Designing a nanobody against a DUF7793 domain-containing protein

Target, a DUF7793 domain-containing protein from an unclassified Aequorivita: MERVLETEFCKFWTDGDILYIIYKPIEYLDIDIAKNIVSSRLRFQQGRKQVIFCDTRGIMDSSKIARDYLALEGSILTQKIAIFDDRKFATVMLKYYLFRNVPIVPTAIFTNRDDAITFLRIN

Starting nanobody: QVQLQESGGGLVQAGGSLTLSCAVSGLTFSNYAMGWFRQAPGKEREFVAAIASNGSFTYYTDSVKGRFTISRDNAKNTVFLQMNSLKPEDTAVYYCAADRGPPLVITVSEDAFDYWGQGTQVTVSS

Predicted starting complex, target first:
């Protein structure tokens, strides 16, 4: 059976070395949701560092405390992050988030899903 | 007045090498990720390479990986593209572009880049 975890807020699976994280529709991402997402990811990873594909299109809004939590605790066990979001102005909002929460691993923002996957497969 | 000026383009035989330079003025260069894009006649402009503002993280499109090297000199406000083992399909106008971003972050979408040079022609003959 392929390893897949689906929660109320996210779907997770692995394909090769890539961990895929797809945010489900979330009108407002609060601290409780952020803790749930990070907890689920860490359990799914079982202590392994992975490269991350993150589809953020499901997130409509979030609190500052939730964003700060995702930045700090959400970077645990990551090697490289590709963020895919093709919505208007998503790049600007994602850059603002990353200015406030400077990544500790290589991070790239894409508006094309295949480009994001290619980024993660190249060392 | 932000200005990006590419140089180093020209005509070269297949298998040859060129170094492109892009001199940047009118901004705090160390706050900007830099990218190279190219556009062949009749084609859309495509991403070639990017380097994060602190120089520590680079990314290349598949077709140039292993042949091209992006680098930057923050003291001279200059970004470079070393192009080796050139092929006829590398023929294009090459543009440098600047994207304000934190360390270790790049964006490969051309829509994210704030400032663009006017381009320099690279022609690779058979």
């Amino acid at each position: 059976m392929e390893r897949v975890l689906e929660t109320e807020f996210c779907k997770f699976w692995t394909d090769g070395d890539i961990l895929y994280i797809i945010y489900k529709p979330i009108e407002y991402l609060d601290i409780d949701i952020a803790k749930n997402i990070v907890s689920s990811r860490l359990r799914f990873q079982q202590g392994r560092k992975q490269v991350i594909f993150c589809d953020t299109r499901g997130i409509m809004d979030s609190s500052k405390i939730a964003r700060d939590y995702l930045a700090l605790e959400g970077s645990i066990l990551t090697q490289k992050i590709a963020i895919f979001d093709d919505r208007k102005f998503a790049t600007v909002m994602l850059k603002y988030y990353l200015f406030r929460n400077v990544p500790i691993v290589p991070t790239a923002i894409f508006t094309n899903r295949d480009d994001a996957i290619t980024f993660l497969r190249i060392n | 007045q932000v200005q990006l000026q590419e140089s180093g383009g020209g005509l070269v035989q297949a298998g040859g090498s060129l170094t492109l330079s892009c001199a940047v003025s009118g901004l705090t260069f160390s706050n900007y990720a830099m990218g190279w894009f190219r556009q062949a006649p009749g084609k859309e402009r495509e991403f070639v390479a990017a380097i994060a503002s602190n120089g520590s993280f680079t990314y290349y499109t598949d077709s140039v990986k292993g042949r091209f090297t992006i680098s930057r000199d923050n003291a001279k406000n200059t970004v470079f593209l070393q192009m080796n083992s050139l092929k006829p399909e590398d023929t294009a106008v090459y543009y440098c572009a600047a994207d304000r971003g934190p360390p270790l972050v790049i964006t490969v979408s051309e829509d994210a880049f704030d400032y663009w040079g006017q381009g320099t022609q690279v022609t690779v003959s058979s």

All structures and outcomes here are computed predictions, plausible but never checked by measurement.

Step 1. I106→M changed a binder CDR3 residue that lay against target A108 and formed backbone hydrogen bonds with target T107 and I109. For this edit, the model expected binding to fall. The variant could not be placed reliably on the target, and the starting design stayed. Isoleucine's branched shape may suit this strand pairing better than a long, flexible methionine.

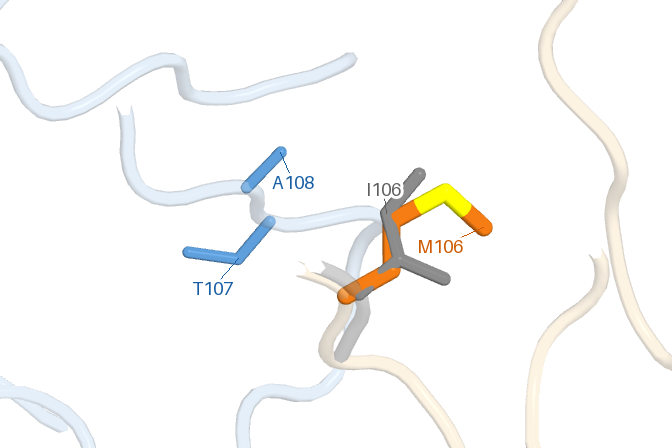
Binder edit I106→M, with the old side chain in gray, the new one in orange, and target T107 and A108 in blue. Each close-up shows one of several predicted models, with close polar atoms joined by dashes; only those that persist from model to model count as bonds in the text.

Step 2. I106→T altered the same isoleucine, which ran along target T107, A108 and I109. For this variant, the predicted strength of binding shrank. No dependable complex emerged, and the edit was dropped. Threonine branches at the same carbon as isoleucine but is smaller and polar, so branching alone seemed insufficient.

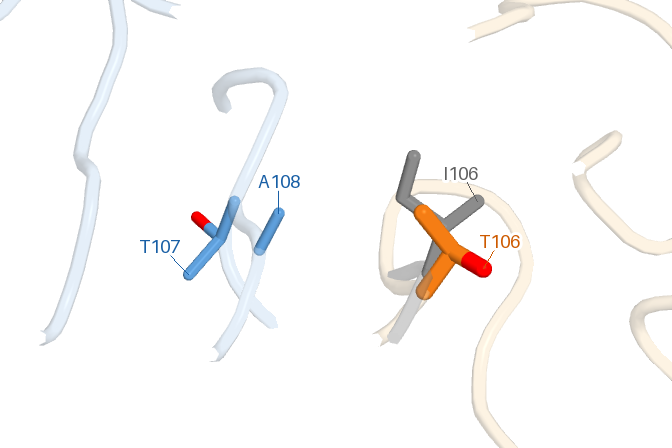
Binder edit I106→T beside target T107 and A108.

Step 3. D99→S/P102→D replaced two CDR3 residues: an aspartate salt-bridged to target K95, and a proline resting on target L98, F99 and V102. Probably, the pair left the binder binding the target less tightly. Its contacts were uncertain, and neither edit was kept. Losing the salt bridge or putting a charge against a hydrophobic patch could each have been responsible.

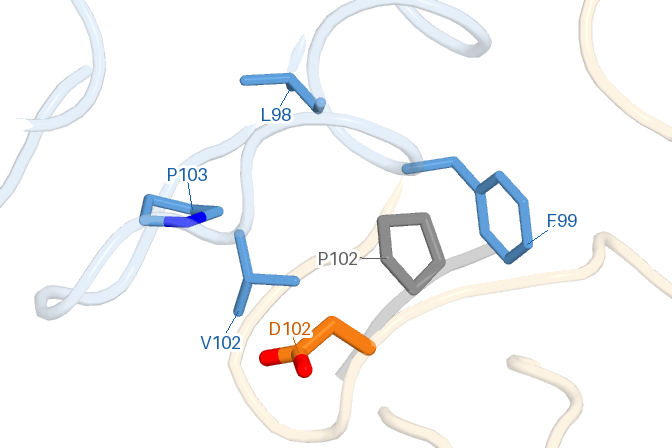
Binder edit P102→D with target L98, F99, V102 and P103.

Step 4. L104→N changed a CDR3 leucine that touched target loop residues I104 and V105 and bonded, backbone to backbone, with target T107. Predicted binding with this edit improved, making it the running best. Asparagine gave up target I104, kept the other two contacts and added a hydrogen bond to the backbone of target P103. Nearby, binder R100 gained a backbone hydrogen bond to target K95, and binder P103 met target V102. The amide probably helped by satisfying an exposed backbone group, which leucine's side chain cannot do.

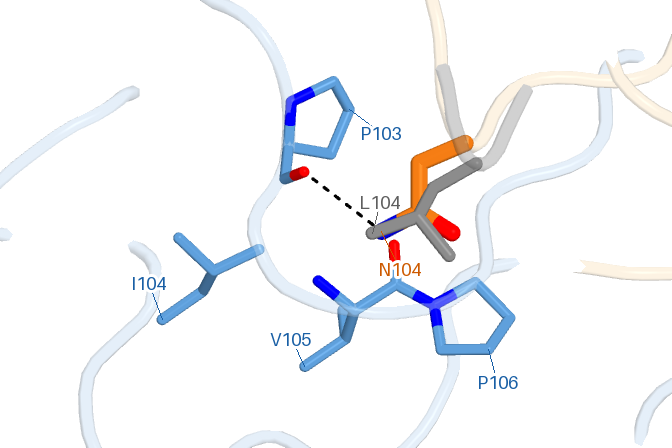
Binder edit L104→N with target P103, I104, V105 and P106.

Step 5. F57→Y added a hydroxyl to a CDR2 ring that sat against target P106 and F119. Relative to the running best, the edit made the modelled interaction much weaker. No trustworthy arrangement was found, and phenylalanine stayed. This nonpolar site may have offered the hydroxyl neither room nor a partner.

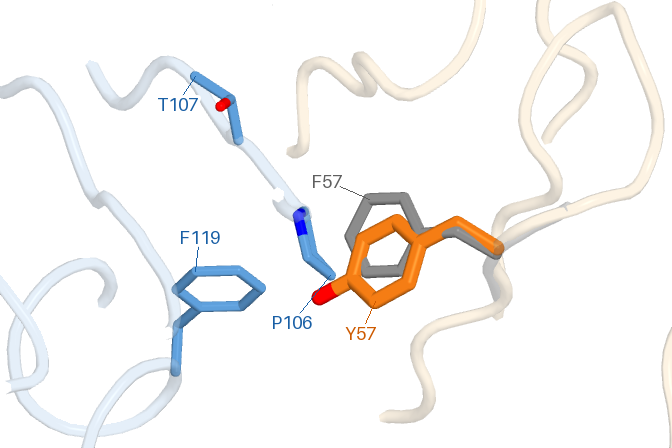
Binder edit F57→Y near target P106, T107 and F119.

Step 6. D99→N neutralized the CDR3 aspartate paired with target K95. For this edit, the model expected binding to fall steeply. The binder's placement became uncertain, and the edit was discarded. Because asparagine is almost the same size as aspartate, the negative charge was probably what mattered.

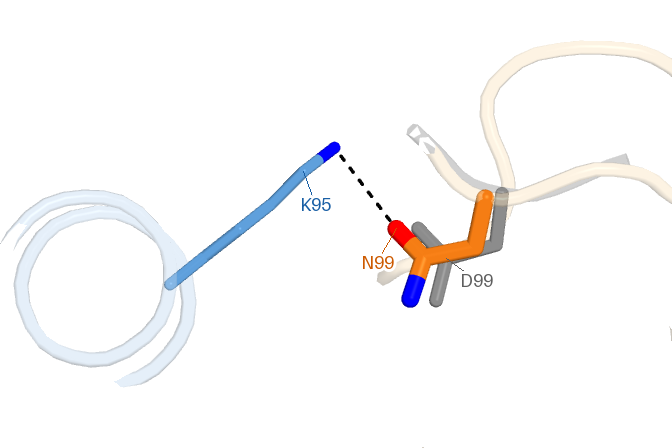
Binder edit D99→N beside target K95.

Step 7. Y59→E put an acid in place of a CDR2 tyrosine that leaned on target F119, in a helix. For this variant, the computed strength of binding shrank greatly. No reliable contacts could be read, and tyrosine was retained. A carboxylate was probably a poor substitute for a broad ring against an aromatic neighbor.

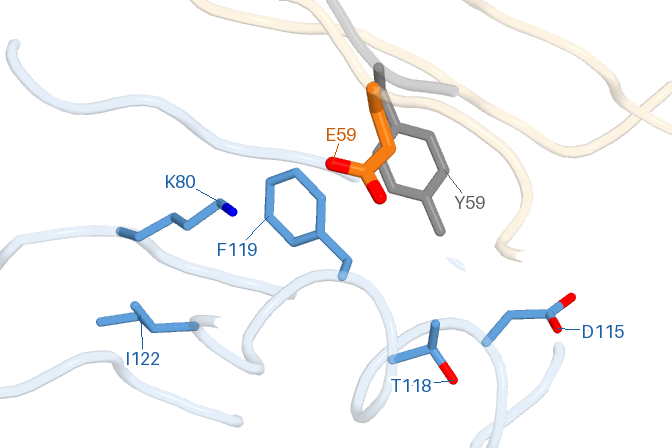
Binder edit Y59→E with target K80, D115, T118, F119 and I122.

Step 8. G101→S gave a side chain to a CDR3 position that only grazed target F99. Probably, the edit left the binder binding the target more tightly, and it was carried forward. Serine merely brushed target K95 and F99, while binder Y59 gained a contact with target F110. Serine's own contacts explained little; replacing flexible glycine may instead have steadied the loop.

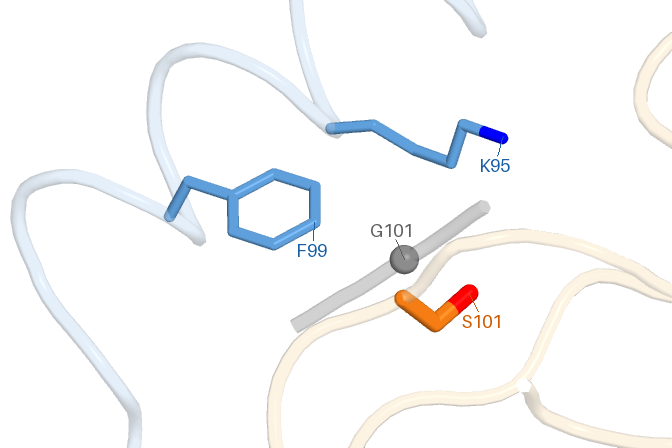
Binder edit G101→S near target K95 and F99.

Step 9. S101→L enlarged that serine at the fringe of target K95 and F99. Predicted binding with this edit held, so serine stayed. Leucine settled against target K95, binder V105 reached target T107 and I109, and binder T107 hydrogen-bonded to the backbone of target I109. However, binder Y59 lost target F110, and binder R100 lost its bond to target K95. Gains and losses may have cancelled.

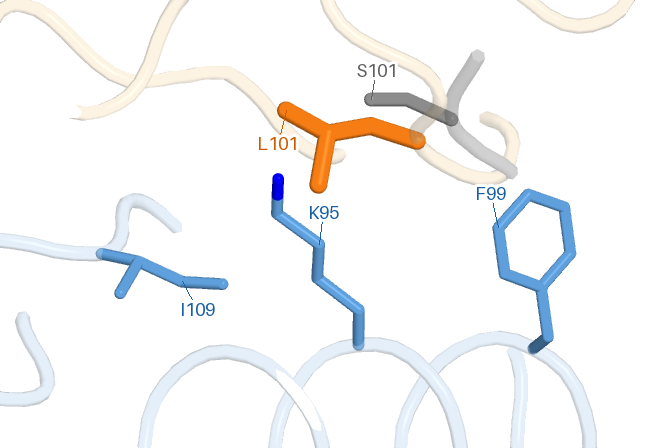
Binder edit S101→L with target K95, F99 and I109.

Step 10. R100→Y exchanged a CDR3 arginine that lay on target F99 and made a backbone hydrogen bond to target K95. Relative to the running best, the edit made the predicted interaction neither stronger nor weaker, and it was not adopted. Tyrosine reproduced both contacts, suggesting that a ring could cover target F99 about as well as arginine's long side chain.

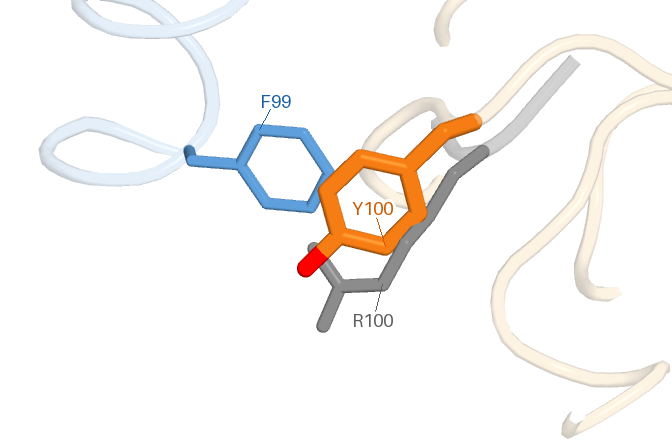
Binder edit R100→Y beside target F99.

Step 11. I106→A shortened the isoleucine that touched target A108 and paired with the backbone of target T107 and I109. For this edit, the model expected binding to fall sharply, and isoleucine stayed. Both backbone bonds survived, but the contact with target A108 vanished. The pairing apparently needed support from a larger side chain, through packing or a preference for an extended backbone.

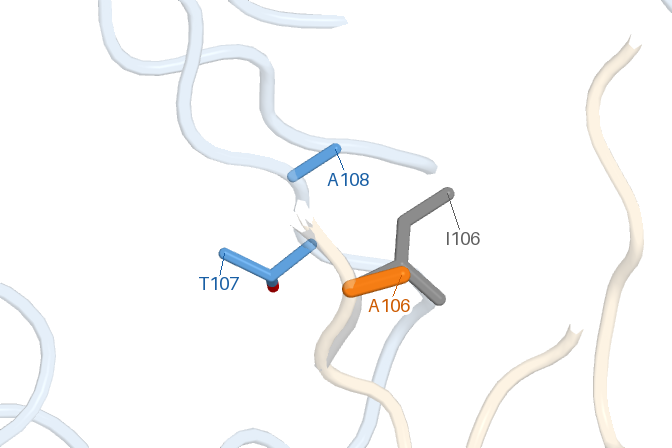
Binder edit I106→A with target T107 and A108.

Step 12. R100→E reversed the charge of the arginine contacting target K95 and F99. For this variant, the predicted strength of binding grew, and it became the running best. Glutamate only skimmed those two residues; binder T107 gained target T91, while binder I106 lost target A108. These contacts did not clearly explain the gain. Since neutral tyrosine had made no difference, longer-range attraction to the positive target K95 was one possibility.

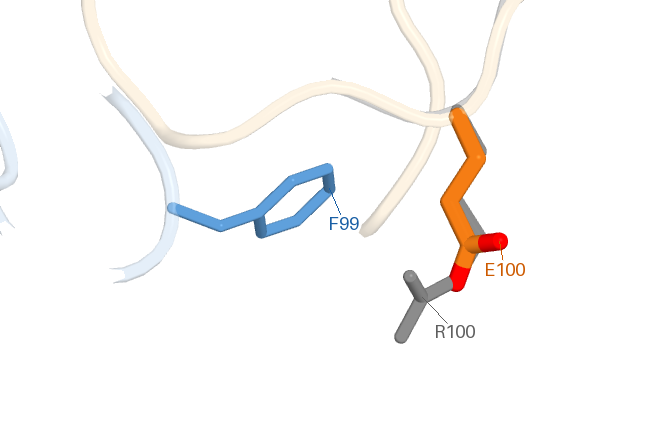
Binder edit R100→E beside target F99.

Step 13. E100→Y/T107→I replaced that lightly engaged glutamate along with a CDR3 threonine touching target T91 and I109. Probably, the pair left the binder holding the target more tightly, and both edits were carried forward. Tyrosine restored the backbone bond to target K95 and the packing against target F99. Isoleucine kept threonine's partners and added target K95, while binder F57 reached target T107. More nonpolar surface may have been buried along the target helix, but neither edit was tested alone on this background, so neither could take the credit.

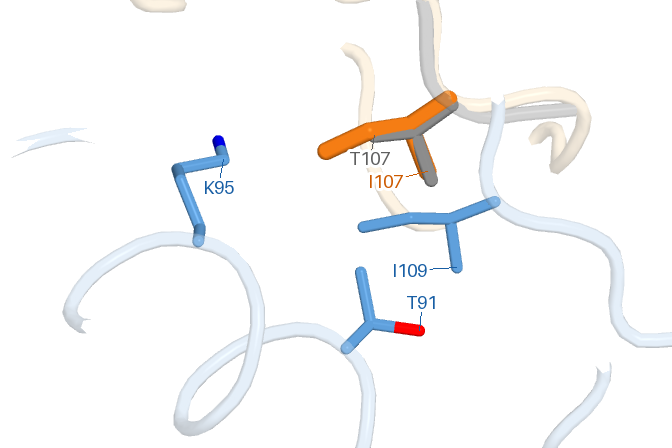
Binder edit T107→I with target T91, K95 and I109.

Step 14. Y59→H/I106→V changed the tyrosine on target F110 and F119 and the isoleucine paired with target T107 and I109. Modelled binding with these edits worsened greatly, and both were dropped. Histidine kept both partners and added target T118, and valine kept the backbone bonds, though binder F57 lost target T107. Such small shifts hardly explained the loss. Either smaller side chain may have filled its site less well.

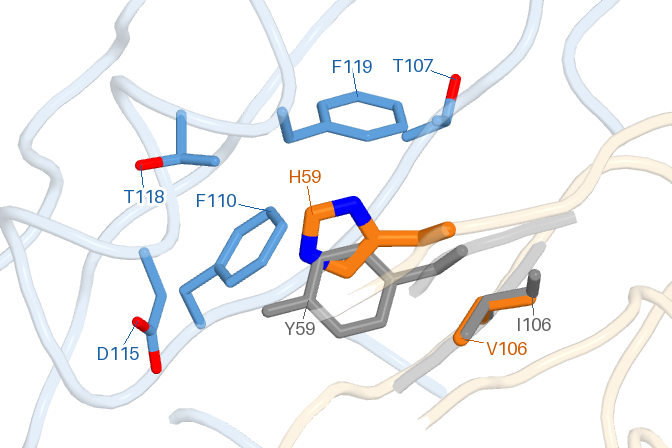
Binder edits Y59→H/I106→V with target T107, F110, D115, T118 and F119.

Step 15. V108→F enlarged a CDR3 valine that touched target F110 and shared a backbone hydrogen bond with target I109. Relative to the running best, the edit made the computed interaction far weaker, so valine stayed. Phenylalanine kept those contacts and added target A108, but binder F57 lost target T107 and binder Y59 lost target F110. The bulky ring may have crowded the CDR2 aromatics aside.

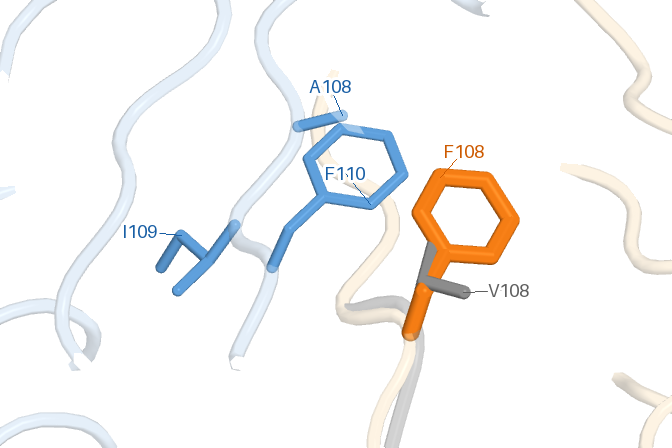
Binder edit V108→F with target A108, I109 and F110.

Step 16. N104→F replaced the asparagine hydrogen-bonded to the backbone of target P103 and T107. For this edit, the model expected binding to fall, and it was set aside. Phenylalanine spread over target P103, I104 and V105 and kept the bond to target T107, but lost the one to target P103. As in step 4, this loop seemed to reward a hydrogen bond over hydrophobic cover.

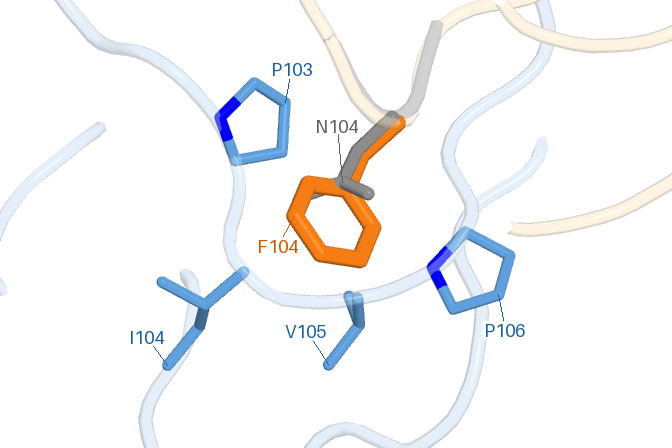
Binder edit N104→F with target P103, I104, V105 and P106.

Step 17. G55→R placed a long, charged side chain at a CDR2 position with no lasting target contact. For this variant, the predicted strength of binding persisted, and the running best was unchanged. Arginine found no consistent partner either, probably because it faced solvent.

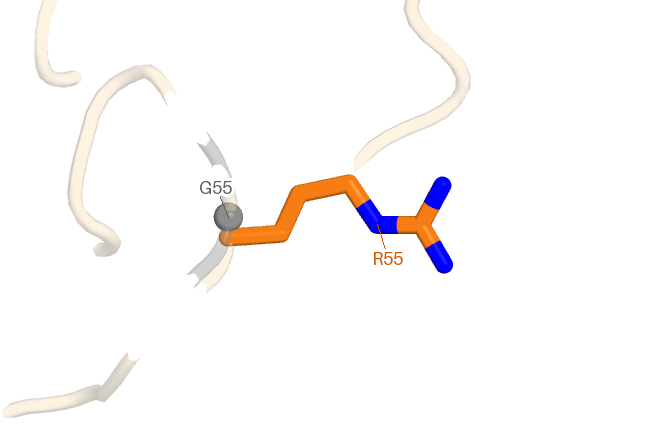
Binder edit G55→R, with no target residue close enough to be drawn.

Step 18. Y59→K substituted lysine for the tyrosine lying against target F110 and F119. Probably, the edit left the binder binding the target far less tightly. The model could not settle on a complex, and the edit was rejected. With both an acid and a base now disfavored here, loss of the ring was a likelier cause than the sign of the charge.

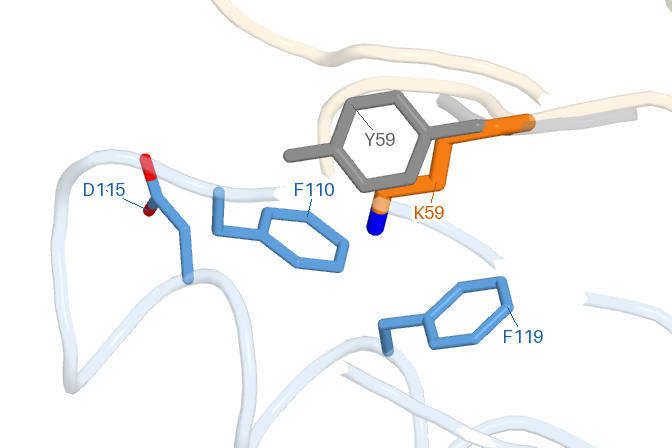
Binder edit Y59→K near target F110, D115 and F119.

The best design overall came from step 13. It carried R100→Y/G101→S/L104→N/T107→I, had a confidently modelled interface, and was predicted to bind far better than the starting nanobody.

Final nanobody: QVQLQESGGGLVQAGGSLTLSCAVSGLTFSNYAMGWFRQAPGKEREFVAAIASNGSFTYYTDSVKGRFTISRDNAKNTVFLQMNSLKPEDTAVYYCAADYSPPNVIIVSEDAFDYWGQGTQVTVSS

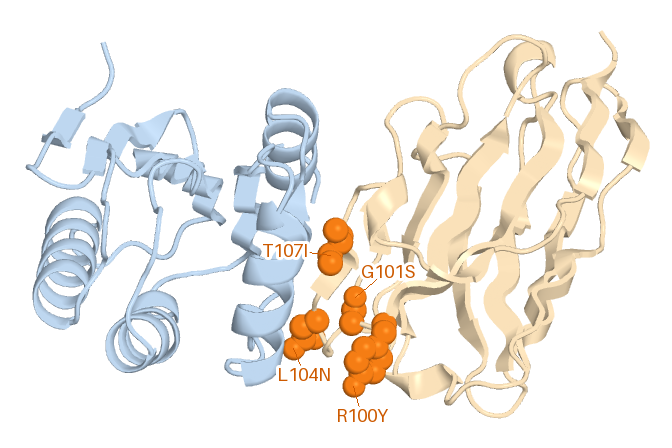
The whole final complex, with the target in pale blue, the binder in pale orange and the side chains that differ from the start as orange spheres.

The predictions favored a binder whose CDR3 paired its backbone, at positions 104, 106 and 108, with target strand residues T107 and I109. Along that stretch they preferred asparagine at 104 to bond with the target loop, isoleucine at 106 and compact valine at 108. Facing the target helix, they favored a negative charge at binder 99 for target K95, and serine or leucine over glycine at binder 101. Binder Y100 and I107 were favored as a pair, although position 100 accepted varied chemistry. Binder P102 and V105 covered target L98, but neither was tested alone. In CDR2, the preferred residues were F57 and Y59, both against target F119, while framework K65 touched target I122 and was never varied.

By the same predictions, the binder changes to avoid were a hydroxyl on F57, a charge at 59, loss of the charge at 99, a hydrophobic residue at 104, replacement of isoleucine at 106 and a bulky ring at 108.